# Editing a minibinder against a staphylococcal CRM domain-containing protein

The target was a CRM domain-containing protein from Staphylococcus: MLTGKQNRYLRSLAHNIDPIFQIGKAGINDNMIAQIDDTLENRELIKIHVLQNNFDDKNELASTLSDATKSEVVQVIGSMIVIYRESVDNKEITLP

The binder began as this sequence: DNELLKELEELKKKVDSLISETEKKLKKLGMTSETKDVYKAARKVKEEFGEEVEEDEEEIADKIGDYLDMIDELKYIKEVLEDLIAKAKAAQ

Folding the sequences together gives this model.
């Protein structure tokens, strides 16, 4: 569970990263979850773009991703979902 | 039609102006292209201005976070406006 300070720190880092995954009309599938899981191990903090043709609740999408990848939801803002998971082998982010 | 397009373009310009204004506020709070860490930016402001700044490091970091969130929200609004403008042009 992220503290408020840790969350603010991660949000500031995330502001300048580009999304590397996109959720379209088809939503979330197992292949996408597997790719996100691998990417979280490598990058720890990633941004996901919910395309305009997806009308699902973005908070619900974020919760689904968080549960499936055992990550923390950092932020759901605009069309973006930001999630974080500490890497086992590639730690680079030091939370305050 | 044409009146709607004009209104949408005007709204987009207002959103761009708000983004620019918020970016200027962030720069004054130490956020630059080279300083992306909110706590490093807040620390820099306290170091440079010391007691002239009433807020402590954590309060400055909170304000920076709010402005970053505001920019992200404004960019989303701009994206929606750009889509609406494209649709309005196609209808003409």
């Amino acid at each position: 569970m992220l503290t408020g300070k840790q969350n603010r720190y991660l949000r500031s880092l995330a502001h300048n990263i580009d999304p590397i995954f996109q959720i379209g009309k088809a939503g979330i599938n197992d292949n996408m979850i597997a790719q996100i899981d691998d990417t979280l191990e490598n990058r720890e903090l990633i941004k996901i773009h919910v395309l305009q043709n997806n009308f699902d609740d973005k908070n619900e999408l974020a919760s689904t991703l968080s549960d499936a990848t055992k990550s923390e939801v950092v932020q759901v803002i605009g069309s973006m979902i930001v999630i974080y998971r500490e890497s086992v082998d590639n730690k680079e982010i030091t939370l305050p | 039609d044409n009146e709607l397009l004009k209104e949408l373009e005007e709204l987009k310009k207002k959103v761009d102006s708000l983004i620019s204004e918020t970016e200027k506020k962030l720069k004054k709070l130490g956020m630059t292209s080279e300083t992306k860490d909110v706590y490093k930016a807040a620390r820099k402001v306290k170091e440079e201005f010391g007691e002239e700044v009433e807020e402590d490091e954590e309060e400055i970091a909170d304000k920076i976070g709010d402005y970053l969130d505001m920019i992200d929200e404004l960019k989303y609004i701009k994206e929606v406006l750009e889509d609406l403008i494209a649709k309005a042009k196609a209808a003409q």

Every structure and every effect on binding described here was predicted by computer, and none was measured.

## Step 1: valine in place of Gly65

We begin in the binder's third helix, where Gly65 had no steady contact with the target. Valine here was expected to enhance affinity greatly, and it was kept. The new side chain nestled against the target's Arg8, Arg11 and Ser12. Arginine has a hydrocarbon stalk beneath its charge, and valine probably filled a gap beside those stalks while also steadying the helix.

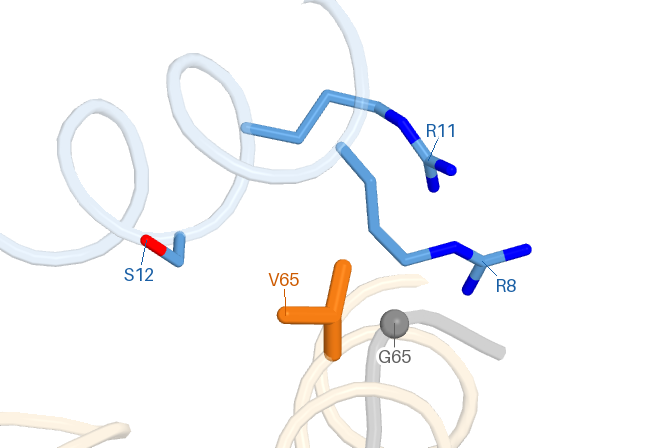
Valine (orange) in place of Gly65 (gray), with target Arg8, Arg11 and Ser12 (blue). Only one of the repeated predictions is pictured each time, with dashes for its possible hydrogen bonds; only those that persist from model to model count as bonds in the text.

## Step 2: isoleucine in place of Lys36

Lys36, in a binder loop, hydrogen-bonded through its backbone to target Asn16. Compared with the best design so far, isoleucine was predicted to be neutral, so lysine stayed. Isoleucine only grazed target Ser12 and Leu13, while binder Tyr39 gained contacts with target Lys5 and Arg8, perhaps offsetting the lost bond.

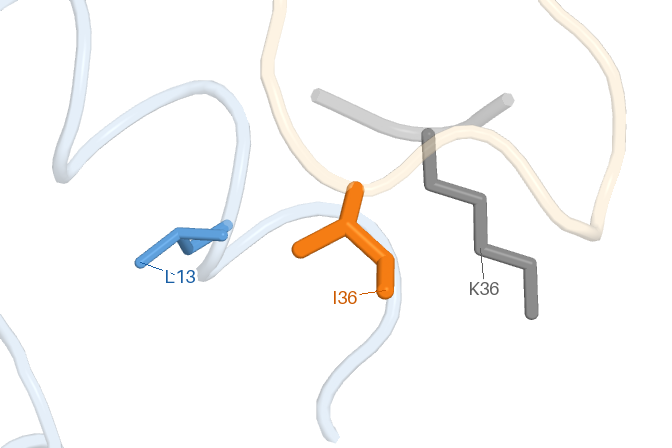
Isoleucine in place of Lys36 near target Leu13, with the old binder laid onto the new pose.

## Step 3: valine in place of Ile77

The binder's own Ile77, in the third helix, had no lasting contact with the target. Shortening it to valine left predicted affinity about the same, and the edit was dropped. Valine found no partner either.

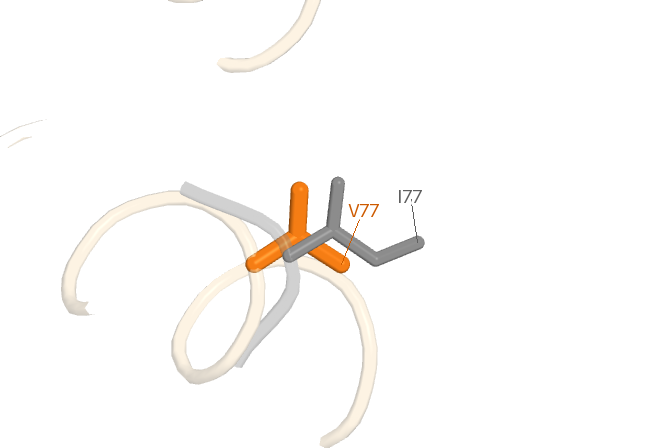
Valine in place of binder Ile77, with no target residue close enough to draw.

## Step 4: tyrosine in place of Glu23

Glu23 sat in the binder's first helix, off the interface. The prediction for tyrosine was neutral, and glutamate remained. The ring did not engage the target, which likely explained the indifference.

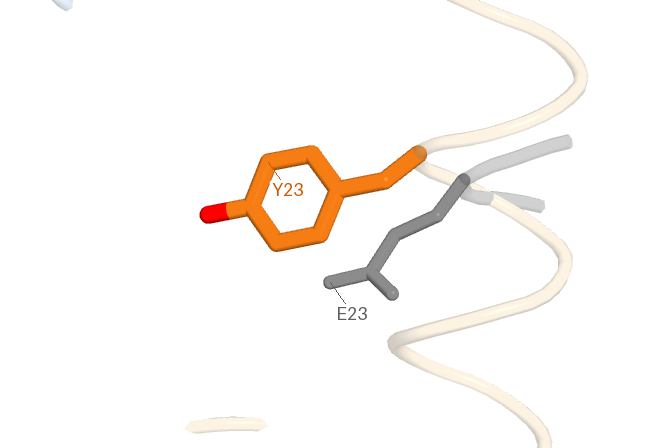
Tyrosine in place of Glu23, with no target residue within drawing range.

## Step 5: glutamine in place of Leu68, phenylalanine in place of Asp69, tyrosine in place of Asp72

Along the third helix, Leu68 leaned on target His15, Asp69 formed a salt bridge with target Arg11, and Asp72 hydrogen-bonded to that same histidine. Both aspartates also touched target Ile77. Together the edits were predicted to be strongly deleterious, and were discarded. The binder could no longer be placed reliably. Lost polar bonds or crowding by the rings might have been responsible.

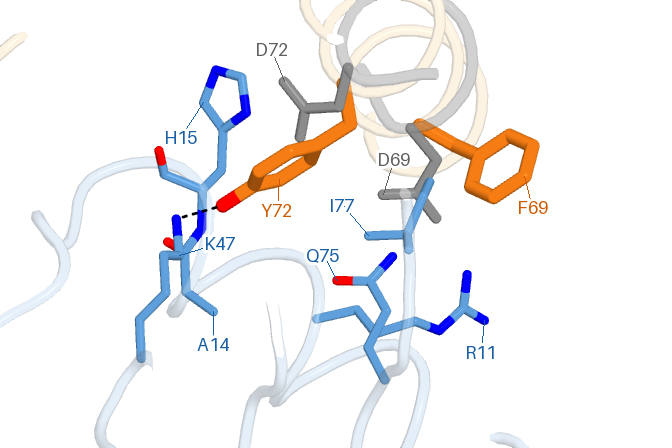
Tyrosine in place of Asp72 and phenylalanine in place of Asp69, near target Arg11, His15, Gln75 and Ile77.

## Step 6: tyrosine in place of Asp69

Here Asp69, the partner of target Arg11 and Ile77, changed alone. Tyrosine was expected to reduce affinity sharply, so aspartate stayed. No dependable pose emerged, suggesting that a bulky, neutral ring could not substitute for a compact carboxylate beside the arginine.

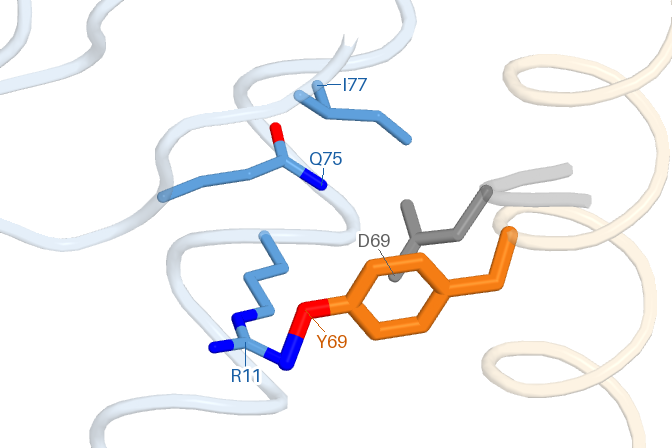
Tyrosine in place of Asp69, with target Arg11, Gln75 and Ile77.

## Step 7: tyrosine in place of Met31, glycine in place of Val65, isoleucine in place of Met70

Neither Met31, in a loop, nor Met70, in the third helix, touched the target consistently, whereas Val65 met target Arg8, Arg11 and Ser12. This combination, predicted to be highly deleterious, was rejected. Its binding geometry was uncertain. Step 1 made the loss of valine the likeliest cause, though the other edits might have disturbed the fold.

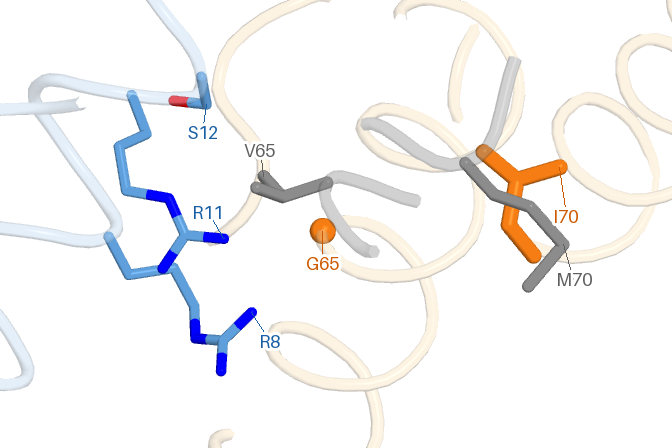
Glycine in place of Val65 and isoleucine in place of Met70, with target Arg8, Arg11 and Ser12.

## Step 8: aspartate in place of Tyr39, glutamate in place of Asp62, asparagine in place of Asp83

Tyr39, in the second helix, rested on target Tyr9. In the third, Asp62 formed a salt bridge with target Arg8, and Asp83 had no steady partner. The trio was expected to enhance affinity, and all were carried forward.

Asp39 now bridged to target Arg8, as did binder Glu58, while binder Ala61 and Glu62 lay against that arginine. Asn83 hydrogen-bonded to target Gln52. A better-enclosed arginine was a plausible reason, but this step alone could not divide the credit.

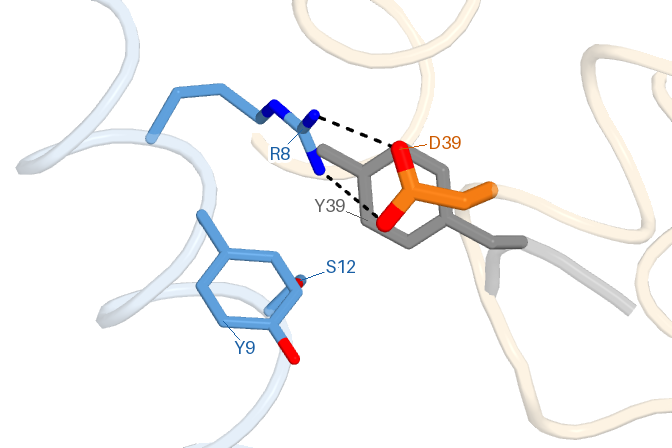
Aspartate in place of Tyr39, with target Arg8, Tyr9 and Ser12.

## Step 9: methionine in place of Asp72

Asp72 hydrogen-bonded to target His15 and touched target Ile77. Methionine was predicted to be beneficial and joined the best design so far. It kept the isoleucine contact, while binder Asp69 took over bonding to the histidine. A flexible, nonpolar chain probably suited that greasy neighbor better than a charge had.

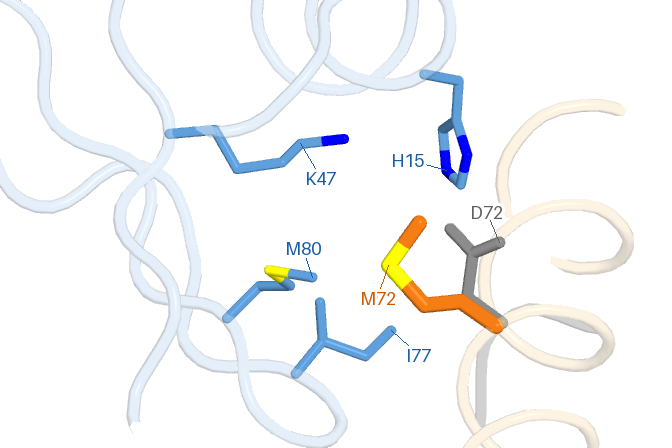
Methionine in place of Asp72, with target His15, Lys47, Ile77 and Met80.

## Step 10: tyrosine in place of Asp39

Asp39 held a salt bridge to target Arg8. Restoring tyrosine was expected to reduce affinity substantially, and aspartate was retained. Tyrosine touched target Lys5 and Tyr9 and even hydrogen-bonded to the arginine, though binder Ala61 lost its contact there. This isolated one edit from step 8 and suggested that charge pairing outweighed the ring's broader contact.

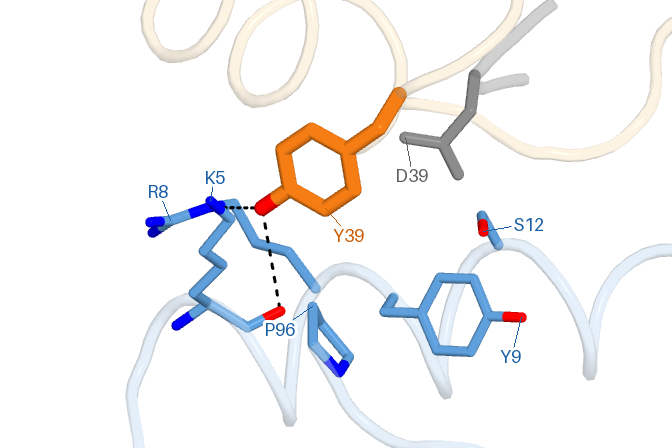
Tyrosine in place of Asp39, with target Lys5, Arg8, Tyr9 and Ser12.

## Step 11: glutamine in place of Glu58, valine in place of Glu73, proline in place of Glu79

These glutamates lined the third helix. Glu58 touched target Lys5 and paired with target Arg8, Glu73 met target Ile77 and the backbone of target Gly78, and Glu79 hydrogen-bonded to target Gln52. The predicted effect was severely deleterious, so none was kept. Without a trustworthy pose the cause stayed open, although proline tends to break helices and glutamine cannot form a salt bridge.

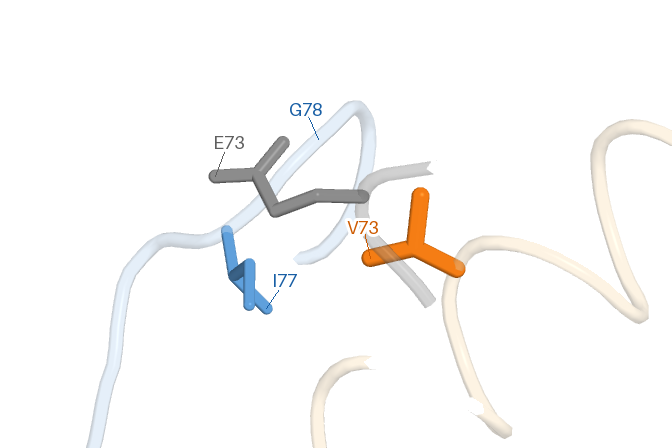
Valine in place of Glu73, with target Ile77 and Gly78.

## Step 12: aspartate in place of Glu62

By now Glu62 lay along target Arg8 and formed a salt bridge with target Arg11. Shortening it was predicted to be deleterious, and glutamate stayed. Aspartate paired with target Arg8 instead, and binder Asp66 also lost its bridge to target Arg11. Glutamate's extra carbon apparently let it serve both arginines.

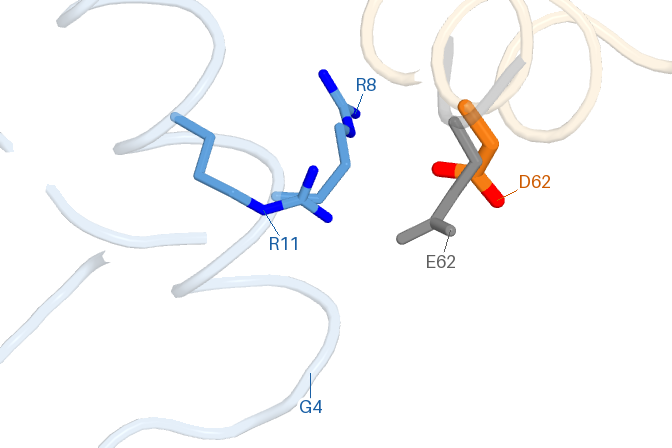
Aspartate in place of Glu62, with target Gly4, Arg8 and Arg11.

## Step 13: glycine in place of Ala61, serine in place of Val65, aspartate in place of Glu79

Ala61 touched target Arg8, Val65 fitted against target Arg8, Arg11 and Ser12, and Glu79 bonded to target Gln52. Expected to reduce affinity greatly, the set was abandoned. The complex had no well-defined arrangement. Removing nonpolar surface beside the arginines might have done it, but no edit was separated from the others.

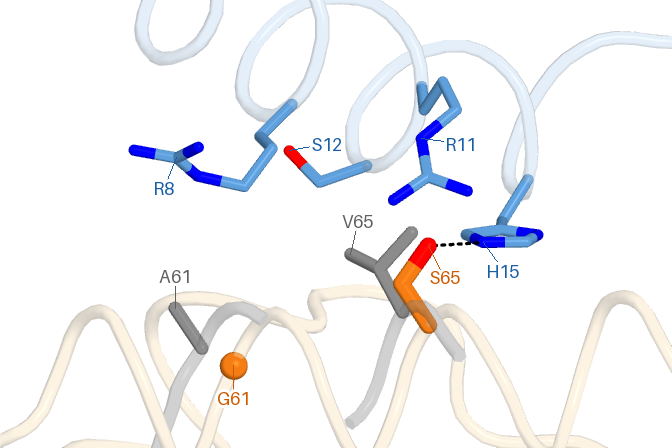
Serine in place of Val65 and glycine in place of Ala61, with target Arg8, Arg11, Ser12 and His15.

## Step 14: histidine in place of Tyr76

Farther along the third helix, Tyr76 covered the target's loop residues Gly78 and Ser79. Histidine was predicted to be neutral and was not adopted. It covered the same residues, so a smaller flat ring seemed sufficient.

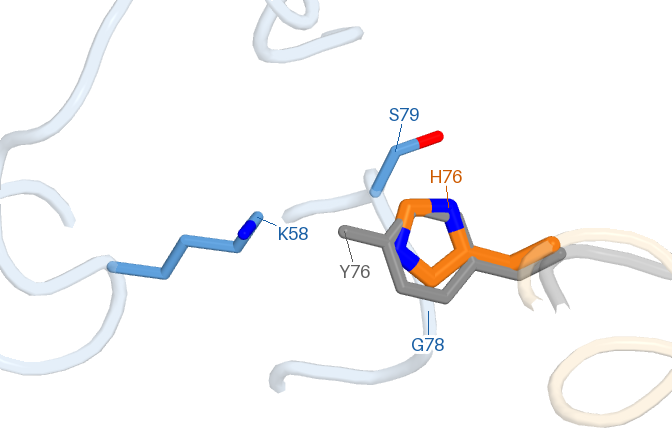
Histidine in place of Tyr76, with target Lys58, Gly78 and Ser79.

## Step 15: glutamate in place of Tyr76

The same tyrosine, over target Gly78 and Ser79, next became an acid. A large reduction in affinity was expected, and tyrosine remained. No convincing pose was found. Given histidine's result, the loop probably preferred a ring to a flexible, negatively charged chain.

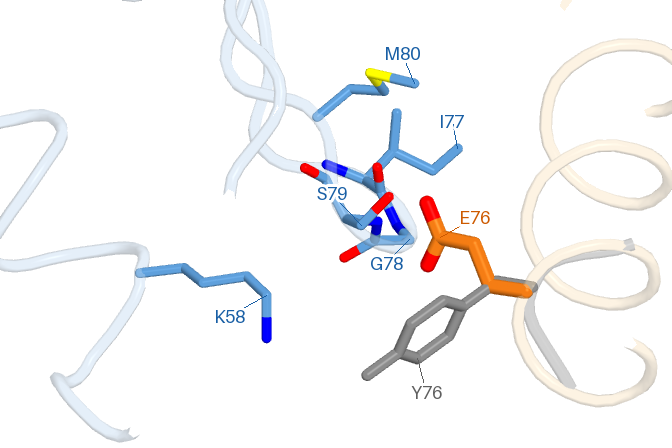
Glutamate in place of Tyr76, laid onto the earlier design's pose, with target Lys58 and Ile77 through Met80.

## Step 16: arginine in place of Glu62, asparagine in place of Asp66, histidine in place of Glu79

Glu62 and Asp66 both paired with target Arg11, Glu62 also touched target Arg8, and Glu79 bonded to target Gln52. The edits were predicted to be very deleterious and went no further. The new contacts could not be established. Repulsion from the target's arginines was a reasonable suspect, though the histidine could also have contributed.

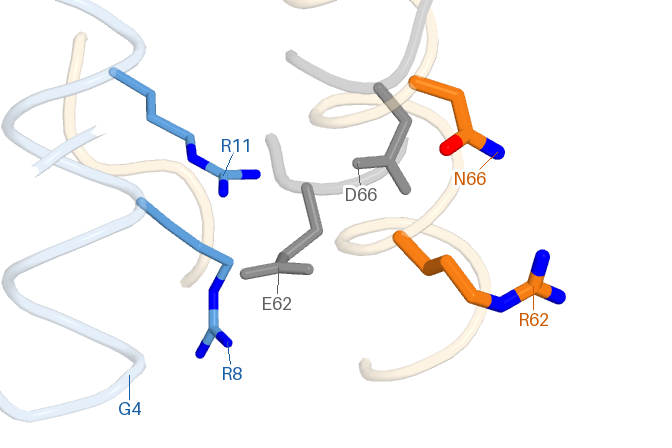
Arginine in place of Glu62 and asparagine in place of Asp66, with target Gly4, Arg8 and Arg11.

## Step 17: phenylalanine in place of Leu68

Leu68 sat against target His15. Phenylalanine was expected to reduce affinity, so leucine was kept. The ring still met the histidine, and binder Glu79 gained a backbone hydrogen bond to target Gln52, but binder Glu62 lost its bridge to target Arg11. The added bulk perhaps shifted the helix.

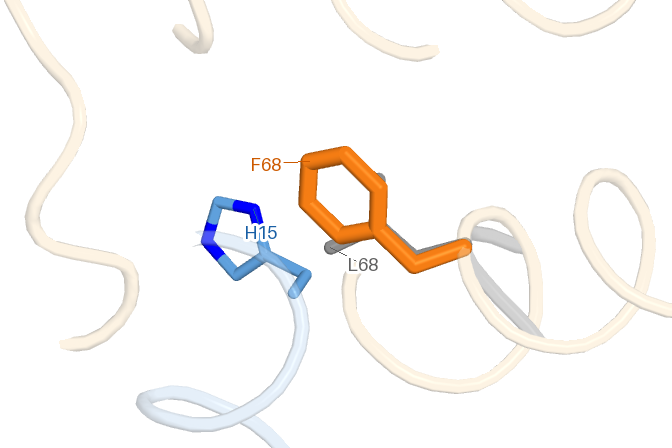
Phenylalanine in place of Leu68, with target His15.

## Step 18: isoleucine in place of Glu73

Glu73 touched target Ile77 and hydrogen-bonded to the backbone of target Gly78. Isoleucine came out neutral in the prediction, and glutamate stayed. The contact survived without the hydrogen bond, so a better nonpolar match might have compensated.

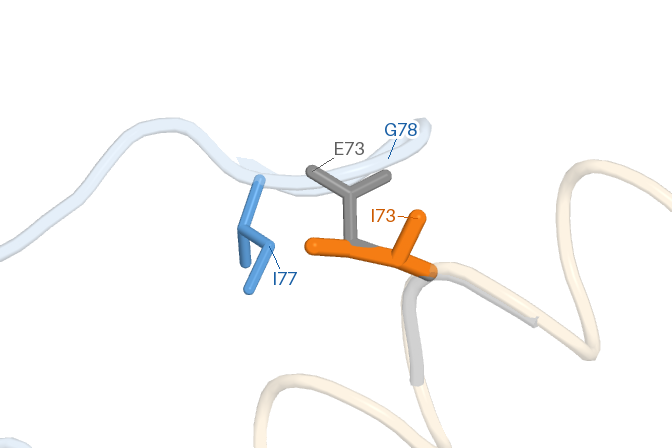
Isoleucine in place of Glu73, with target Ile77 and Gly78.

## The edits carried forward: Asp39, Glu62, Val65, Met72 and Asn83

The best design overall came from step 9, with a confidently modelled interface and predicted affinity far above the starting design's: DNELLKELEELKKKVDSLISETEKKLKKLGMTSETKDVDKAARKVKEEFGEEVEEDEEEIAEKIVDYLDMIMELKYIKEVLENLIAKAKAAQ

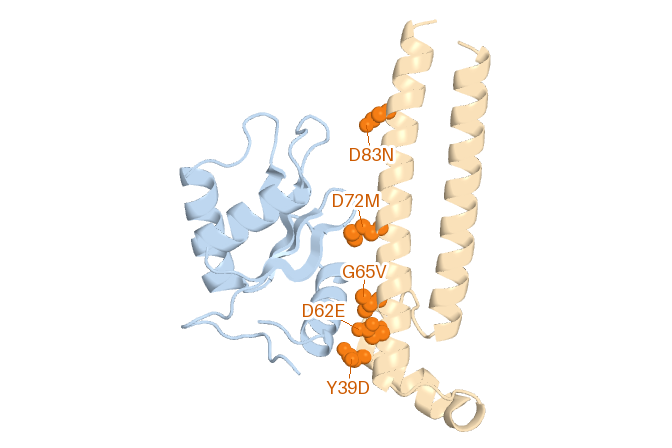
The final complex, with the target pale blue, the binder pale orange and the changed side chains as orange spheres.

So what did this target want? The predictions favored acids around its Arg8 and Arg11, supplied by binder Asp39, Glu58, Glu62, Asp66 and Asp69. Single edits supported aspartate over tyrosine at 39 and 69, and the longer acid at 62. Amid those charges, position 65 did best with compact, nonpolar valine.

Farther along the binder, they favored leucine at 68 against target His15, methionine at 72 against target Ile77, and a ring at 76 over target Gly78 and Ser79. Position 73 accepted glutamate or isoleucine. Binder Glu79 and Asn83 reached target Gln52, but neither was tested alone.

The predictions argued against tyrosine at 39 or 69, phenylalanine at 68 and glutamate at 76. They also disfavored combinations that removed Val65 or stripped away the negative charge facing the target's arginines.